A design review of minibinders against a Burkholderiaceae DUF3455 domain-containing protein

Target sequence: MNQSIRRGSRGVRLATRRAFAIATALAGSVALSLAQAQSPVPGVLQPAGMTHAVASLEASGVQIYVCRRDAANQLTWTFQAPQADLYDASGQLVVRHGAGPSWEALDGSRITGKLMQHAANPDDSAAIPMLLLSSTNAGGPGLLSTVRYVQRLATHGGAAPAQACVHEGEEGRSPYLAEYVFLE

Starting binder: QGMTKDEINAAFRKKHKPLMKEIYRLKKKLREEGGDNPAFVKATKKKIKKLYKELLKANKKRQQGLDEVDKQ

Predicted complex (target, then binder):
């Protein structure tokens, strides 16, 4: 009787099979690592319904401010417009970003945006906020033709100049970086 | 100033392309290897943050050069 149990406990075979199960568990751990490595977009910046990205582009440019009097007759930096170039992962210029806000691809497709939501960038509290915008087609066929939403993510810089403006009409150009995700 | 807008933009792209390539590589590494390893995630995010600082510095230099050309 004990030898049958010890033969079943000849756990060398069972231990070998358990070692194979451990290898299976390691494979499962790899899958979990991949799922957790994705940085989620904040929920408030996700549009309703099913969407997918047609492009994710990196912006390098400026936020443009103009020195204007506010309702209290005090000079303040007032946001005017972006001016940025948007590059793909290979470093090619793909889209120009400007007033409106607008995005124009080099293929002639163009959209304009309307702000829907914003959120602070938790990784850089001094940067301009992250945004969700709805978009309207404003150009011909191409990359941007089917875009319905734009997300501005991973923002760096772009805040109004720290030095207060003293001359009405003076322009301040604040360098910024951001990721723009174009959703259809 | 000495440089044209094309030369300023080319100098920027020479710095921009390798920085962007490394940022994309590290972001991919984070997605694929980040899982239950908070020390790796923290260290990799720190590297990405440093690369974005260099990219912002290159962007600032570009914008200053373009502004100087526009004042001529």
């Amino acid at each position: 009787m004990n030898q049958s149990i010890r033969r079943g406990s000849r756990g060398v075979r069972l231990a070998t099979r358990r070692a194979f199960a451990i290898a299976t568990a390691l494979a499962g751990s790899v899958a979990l690592s991949l799922a957790q490595a994705q940085s989620p977009v904040p929920g408030v910046l996700q549009p309703a319904g099913m969407t997918h990205a047609v492009a994710s582009l990196e912006a390098s440019g400026v936020q443009i401010y103009v020195c204007r009097r506010d309702a209290a007759n005090q000079l303040t930096w007032t946001f005017q417009a972006p001016q940025a170039d948007l590059y793909d992962a290979s470093g090619q210029l793909v889209v120009r970003h400007g007033a409106g806000p607008s995005w124009e691809a080099l293929d002639g497709s163009r959209i304009t945006g309307k702000l829907m939501q914003h959120a602070a960038n938790p990784d850089d509290s001094a940067a301009i906020p992250m945004l969700l915008l709805s978009s309207t087609n404003a150009g011909g066929p191409g990359l941007l033709s089917t875009v319905r939403y734009v997300q501005r993510l991973a923002t760096h810089g772009g805040a109004a100049p720290a030095q207060a403006c003293v001359h009405e009409g003076e322009e301040g150009r604040s360098p910024y970086l951001a990721e723009y995700v174009f959703l259809e | 100033q000495g440089m044209t807008k094309d030369e300023i933009n080319a100098a920027f792209r020479k710095k921009h392309k390798p920085l962007m390539k490394e940022i994309y590589r590290l972001k991919k590494k984070l997605r694929e290897e980040g899982g239950d390893n908070p020390a790796f995630v923290k260290a990799t995010k720190k590297k990405i943050k440093k690369l974005y600082k260099e990219l912002l510095k290159a962007n600032k230099k570009r914008q200053q050069g373009l502004d100087e050309v526009d004042k001529q």

All structures and changes in binding described here are predicted by computation, and none has been measured.

The first design changes the binder's asparagine 59 to phenylalanine and lysine 60 to methionine, and is predicted to bind far worse than the start. Both sit in the second helix. Asn59 hydrogen-bonds to the backbone of target Gly61 and Tyr176, which a phenyl ring cannot do. Met60 keeps the lysine's contact with target Pro175, so the missing hydrogen bonds are the likelier cause.

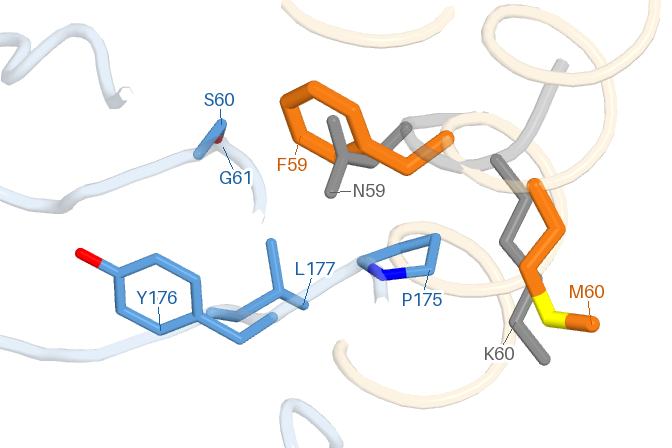
Asparagine 59 to phenylalanine and lysine 60 to methionine beside target Gly61, Pro175 and Tyr176, with old side chains gray, new ones orange and target residues blue. The close-ups each come from a single predicted structure, whose polar contacts are dashed; the text follows the consensus of the predictions, so the two can differ.

Changing glutamate 32 to valine and arginine 62 to proline is also predicted to diminish binding greatly. Position 32, in the first helix, makes no stable target contact either way. Arg62, in the second, loses its salt bridge to target Asp85, and the binder shifts. Proline may also distort the helix near Asn59, which loses its bond to target Tyr176.

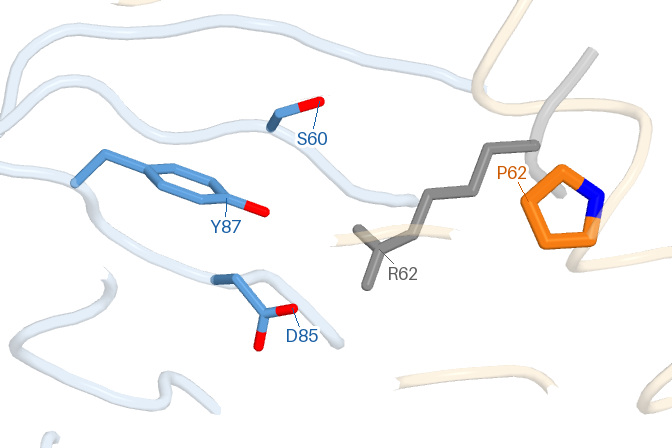
Arginine 62 to proline, with target Ser60, Asp85 and Tyr87.

With glutamine 1 to asparagine and histidine 16 to lysine, the binder is predicted to bind better. Position 1 stays clear of the target, while Lys16, in the first helix, lies against target Tyr87 as histidine did. Elsewhere, binder Lys45 gains a salt bridge to target Asp123 and Arg62 bonds to the backbone of target Ser60, though Lys27 and Tyr52 lose their bonds to target Glu58. The benefit may therefore be indirect. Both replacements carry forward in what becomes the best design so far.

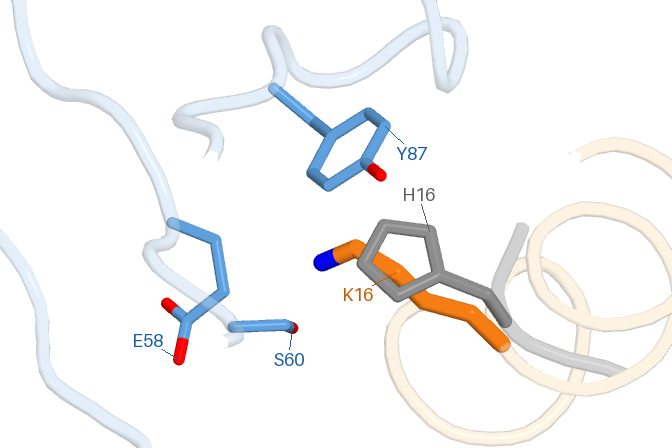
Histidine 16 to lysine, with target Glu58, Ser60 and Tyr87.

Arginine 13 to glutamate with arginine 62 to alanine is inferior by the score to that design. Glu13, in the first helix, adds a hydrogen bond to target Tyr87, but Ala62 cannot reach target Asp85 or Ser60, and the binder moves. Removing positive charge probably suits this acidic surface poorly.

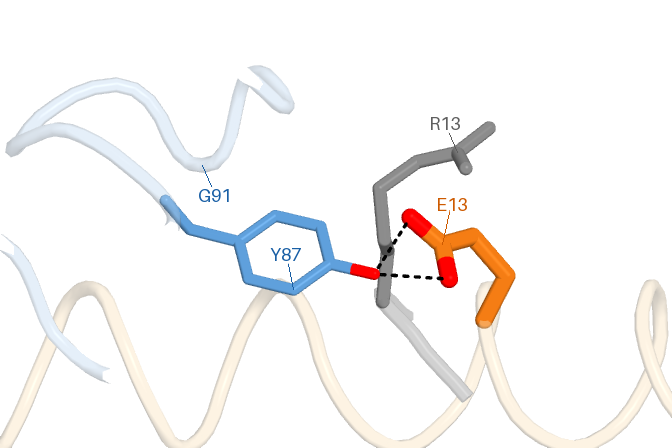
Arginine 13 to glutamate, with target Tyr87 and Gly91.

Replacing lysine 17 with phenylalanine and lysine 49 with arginine leaves predicted binding about the same, and neither is kept. Lys17 only grazes target Ser90, whereas Phe17 rests on target Tyr87 and Gly91. Binder Phe12 loses Tyr87, however, so one aromatic contact may simply substitute for another. Position 49 remains at the fringe of target Asp123.

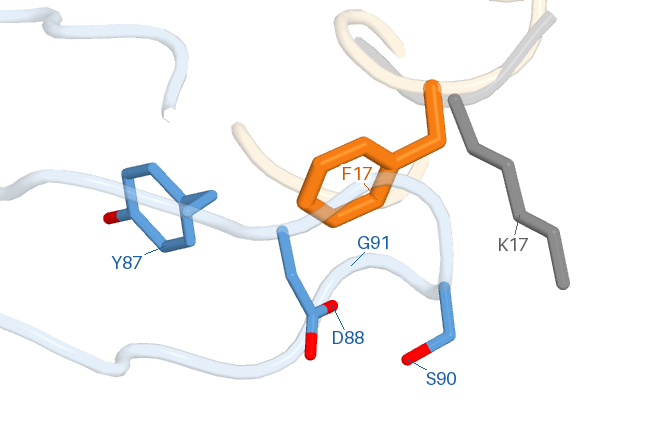
Lysine 17 to phenylalanine, with target Tyr87, Ser90 and Gly91.

The design with leucine 56 to isoleucine and aspartate 67 to threonine is predicted to bind much worse. Leu56, in the second helix, spans target Pro175, Tyr176 and Leu177, while isoleucine, which branches closer to the backbone, holds only Leu177. Further along that helix, Thr67 gives up the aspartate's salt bridge to target Arg173 and hardly reaches it. Either loss could contribute.

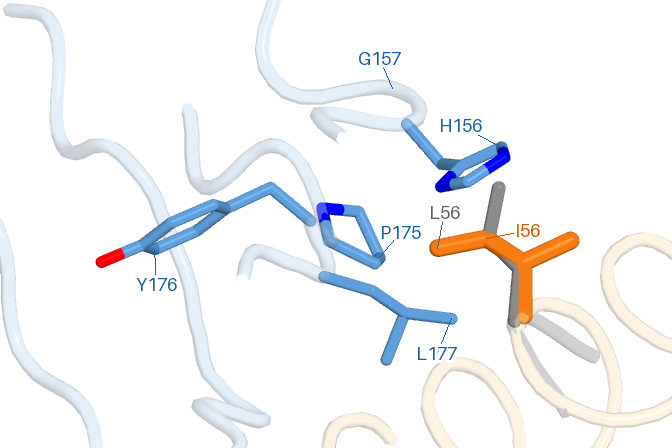
Leucine 56 to isoleucine, with target Pro175, Tyr176 and Leu177.

Tyrosine 24 to lysine together with asparagine 59 to leucine is predicted to diminish binding. Position 24, in the first helix, trades a glancing contact with target Glu58 for one with target Ala89. Leu59 touches more of the target than asparagine does but forms no backbone hydrogen bonds, suggesting that extra packing does not make up for them.

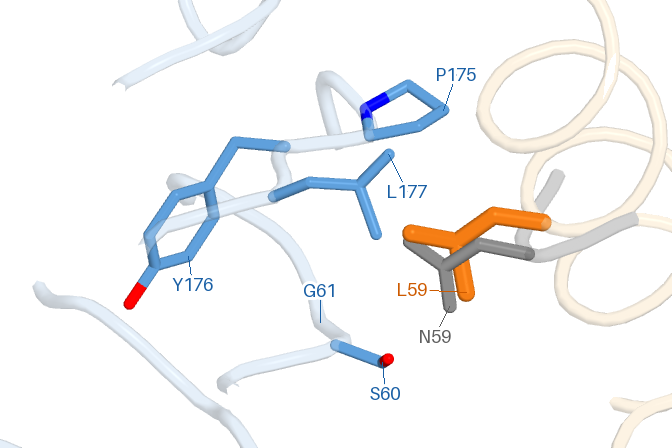
Asparagine 59 to leucine, with target Ser60, Gly61 and Tyr176.

When asparagine 59 and lysine 60 both become isoleucine, the result is far inferior by the score. Ile60 still meets target Pro175, and Ile59 fits against target Ser60, Gly61, Pro175 and Leu177. Again, a nonpolar side chain probably leaves the target's backbone groups covered without a bonding partner.

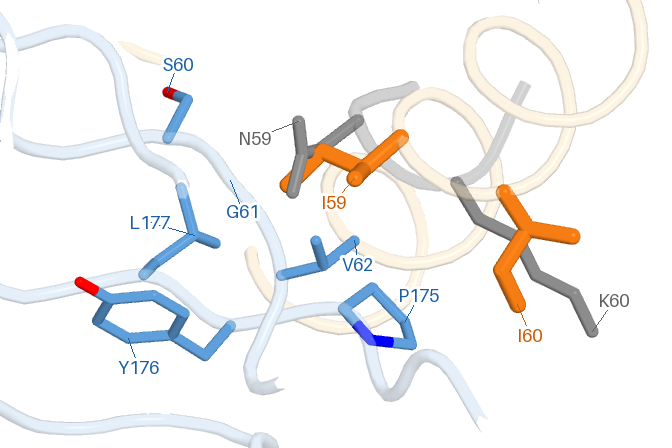
Asparagine 59 and lysine 60 to isoleucine, with target Gly61, Pro175 and Tyr176.

Tyrosine 24 to arginine with aspartate 67 to leucine is predicted to boost binding. Where tyrosine only brushed target Glu58, Arg24 forms a salt bridge with it and hydrogen-bonds to the backbone of target Ala89. Binder Lys16 now pairs with Glu58 too. Arginine's long reach and branched tip plausibly link sites that lysine did not. Leu67 exchanges the salt bridge to target Arg173 for packing, so that bridge appears dispensable. The credit cannot be divided, and both replacements enter the new best design so far.

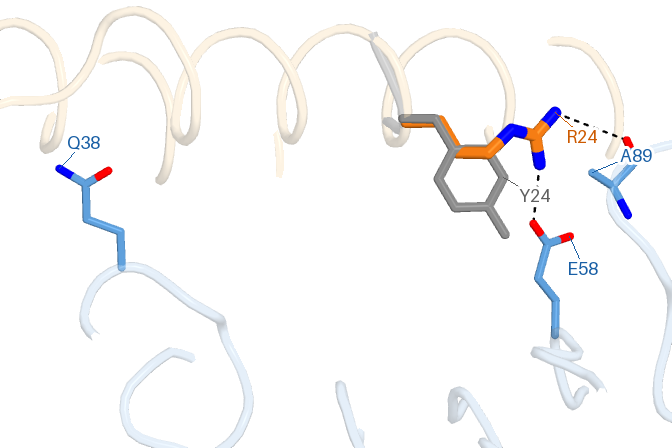
Tyrosine 24 to arginine, with target Glu58 and Ala89.

Against this design, leucine 55 to lysine with asparagine 59 to glycine is predicted to bind worse. Lys55, in the second helix, keeps the contact with target Leu177 and gains a salt bridge to target Glu58, but binder Arg24 loses its own. Gly59 has no side chain to bond with the target backbone and may also loosen the helix.

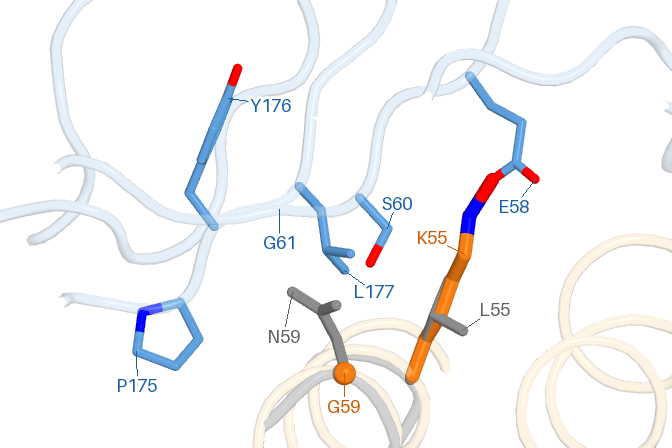
Leucine 55 to lysine and asparagine 59 to glycine, with target Glu58, Gly61, Tyr176 and Leu177.

Lysine 49 to tyrosine with tyrosine 52 to phenylalanine makes little difference to the score, and is not carried forward. In the second helix, Tyr49 settles against target Asp124 where lysine skimmed Asp123. Phe52 retains the contact with target His156, which suggests the tyrosine hydroxyl is not needed here.

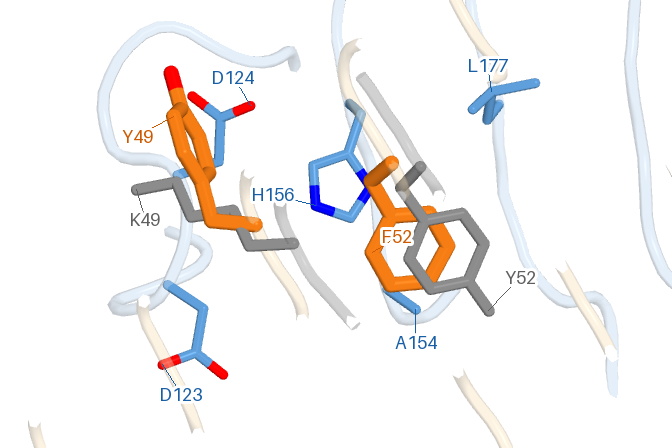
Lysine 49 to tyrosine and tyrosine 52 to phenylalanine, with target Asp123, Asp124 and His156.

Predicted binding falls sharply with tyrosine 52 to lysine and glutamine 63 to tyrosine. Lys52 still touches target His156 and adds Leu177, while Tyr63, in the second helix, keeps target Val62 but loses Gly61. Nearby, binder Asn59 and Arg62 lose backbone bonds to target Tyr176 and Ser60. The bulky ring at 63 may disturb them, though the missing ring at 52 could also matter.

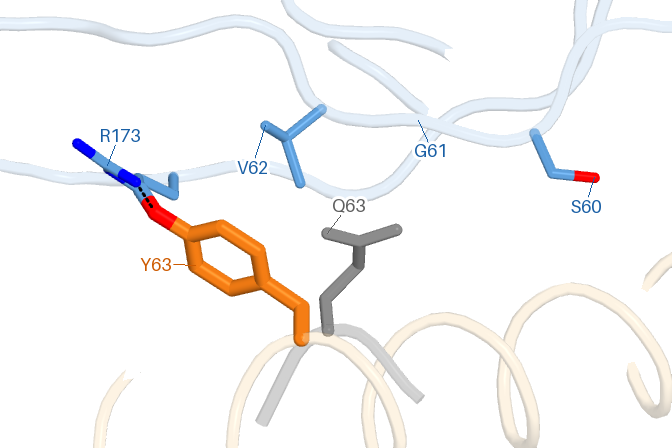
Glutamine 63 to tyrosine, with target Ser60, Gly61 and Val62.

Changing lysine 45 to arginine and leucine 55 to phenylalanine gives a design that is inferior by the score. Both second-helix positions keep their target partners, Asp123 and Leu177 respectively, so their own contacts do not explain the result. Binder Lys16 and Arg24 both lose their salt bridges to target Glu58, perhaps because the larger side chains alter the fit.

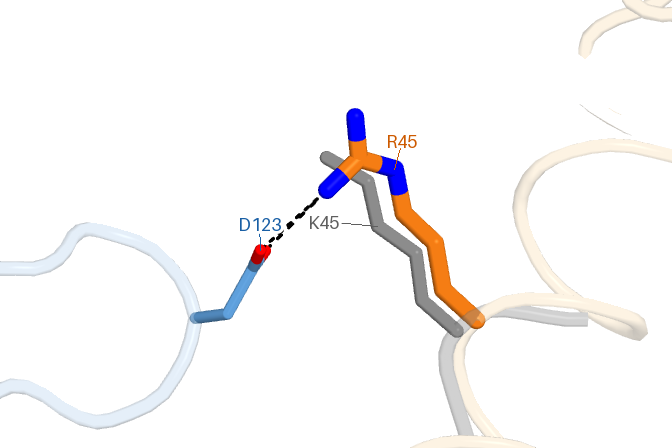
Lysine 45 to arginine, with target Asp123.

With tyrosine 52 and leucine 56 both changed to glutamine, the binder is predicted to bind worse. Gln52 scarcely reaches target His156, and Gln56 gains a hydrogen bond to the backbone of target Pro175 but loses Tyr176. The binder shifts, consistent with this patch preferring nonpolar packing.

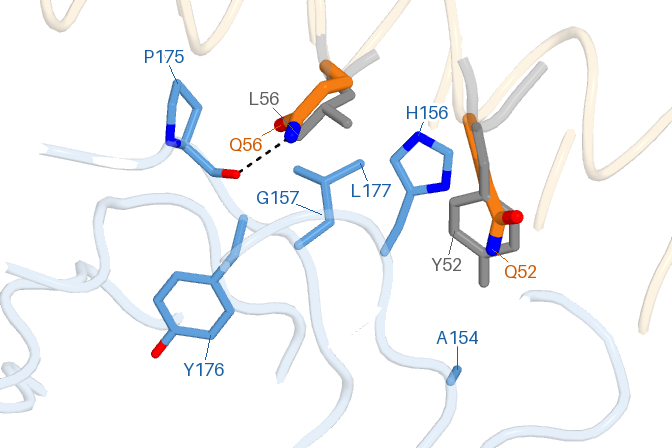
Tyrosine 52 and leucine 56 to glutamine, with target His156, Pro175, Tyr176 and Leu177.

Leucine 56 to threonine with arginine 62 to tyrosine is predicted to diminish binding. The short Thr56 only skims target His156 and Leu177. Tyr62 lacks the arginine's charge and loses its bonds to target Ser60, Asp85 and Tyr87. The binder moves and the salt bridges to target Glu58 disappear, so both replacements are plausible causes.

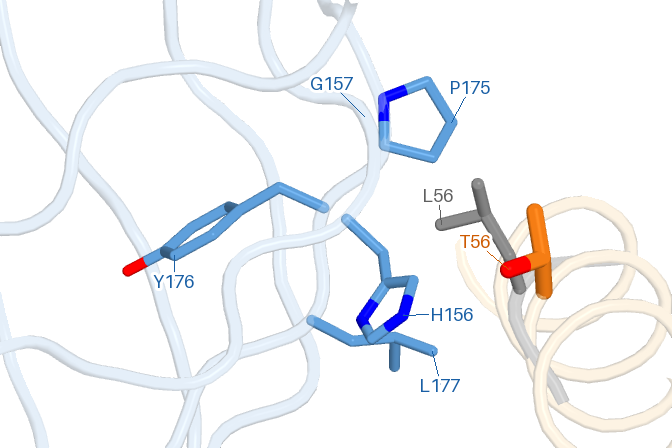
Leucine 56 to threonine, with target His156, Pro175, Tyr176 and Leu177.

Alanine 10 to glutamate with asparagine 59 to leucine is far inferior by the score. Position 10, in the first helix, has no lasting target contact before or after. Leu59 again forfeits the bonds to target Gly61 and Tyr176, and the binder shifts. That loss is the likelier cause, although added negative charge could contribute.

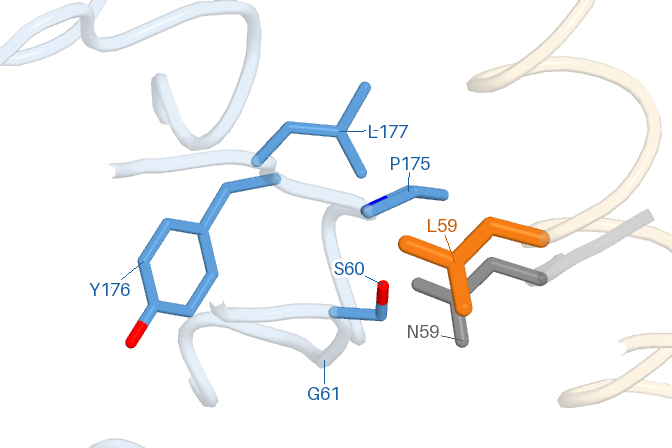
Asparagine 59 to leucine, with target Gly61, Pro175 and Tyr176.

The best design overall combines glutamine 1 to asparagine, histidine 16 to lysine, tyrosine 24 to arginine and aspartate 67 to leucine. It is predicted to bind far better than the start, with a confidently modelled interface.

Final binder: NGMTKDEINAAFRKKKKPLMKEIRRLKKKLREEGGDNPAFVKATKKKIKKLYKELLKANKKRQQGLLEVDKQ

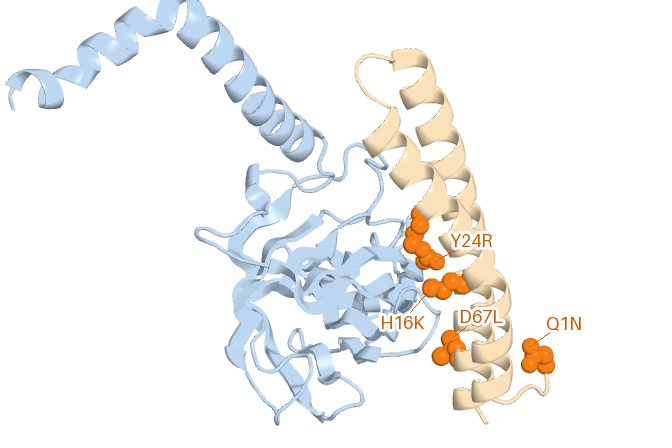
The final complex, with the target pale blue, the binder pale orange and side chains that differ from the start as orange spheres.

Because replacements came in pairs, the preferences of single positions are inferences. On the binder's second helix, the predictions favor Asn59 bonding to the backbone of target Gly61 and Tyr176, Leu56 covering target Pro175 through Leu177, and Arg62 engaging target Ser60, Asp85 and Tyr87. Every design that replaces one of these fares worse. They also favor an aromatic ring at 52 against target His156, with Leu55 and Gln63 retained, and accept leucine at 67 beside target Arg173. On the first helix, they favor long, positive side chains, Lys16 and Arg24, around target Glu58. Positions 17 and 49 appear tolerant. The predictions argue against nonpolar residues or glycine at 59, polar or beta-branched residues at 56, and losing the arginine at 62, even when such a change brings new contacts.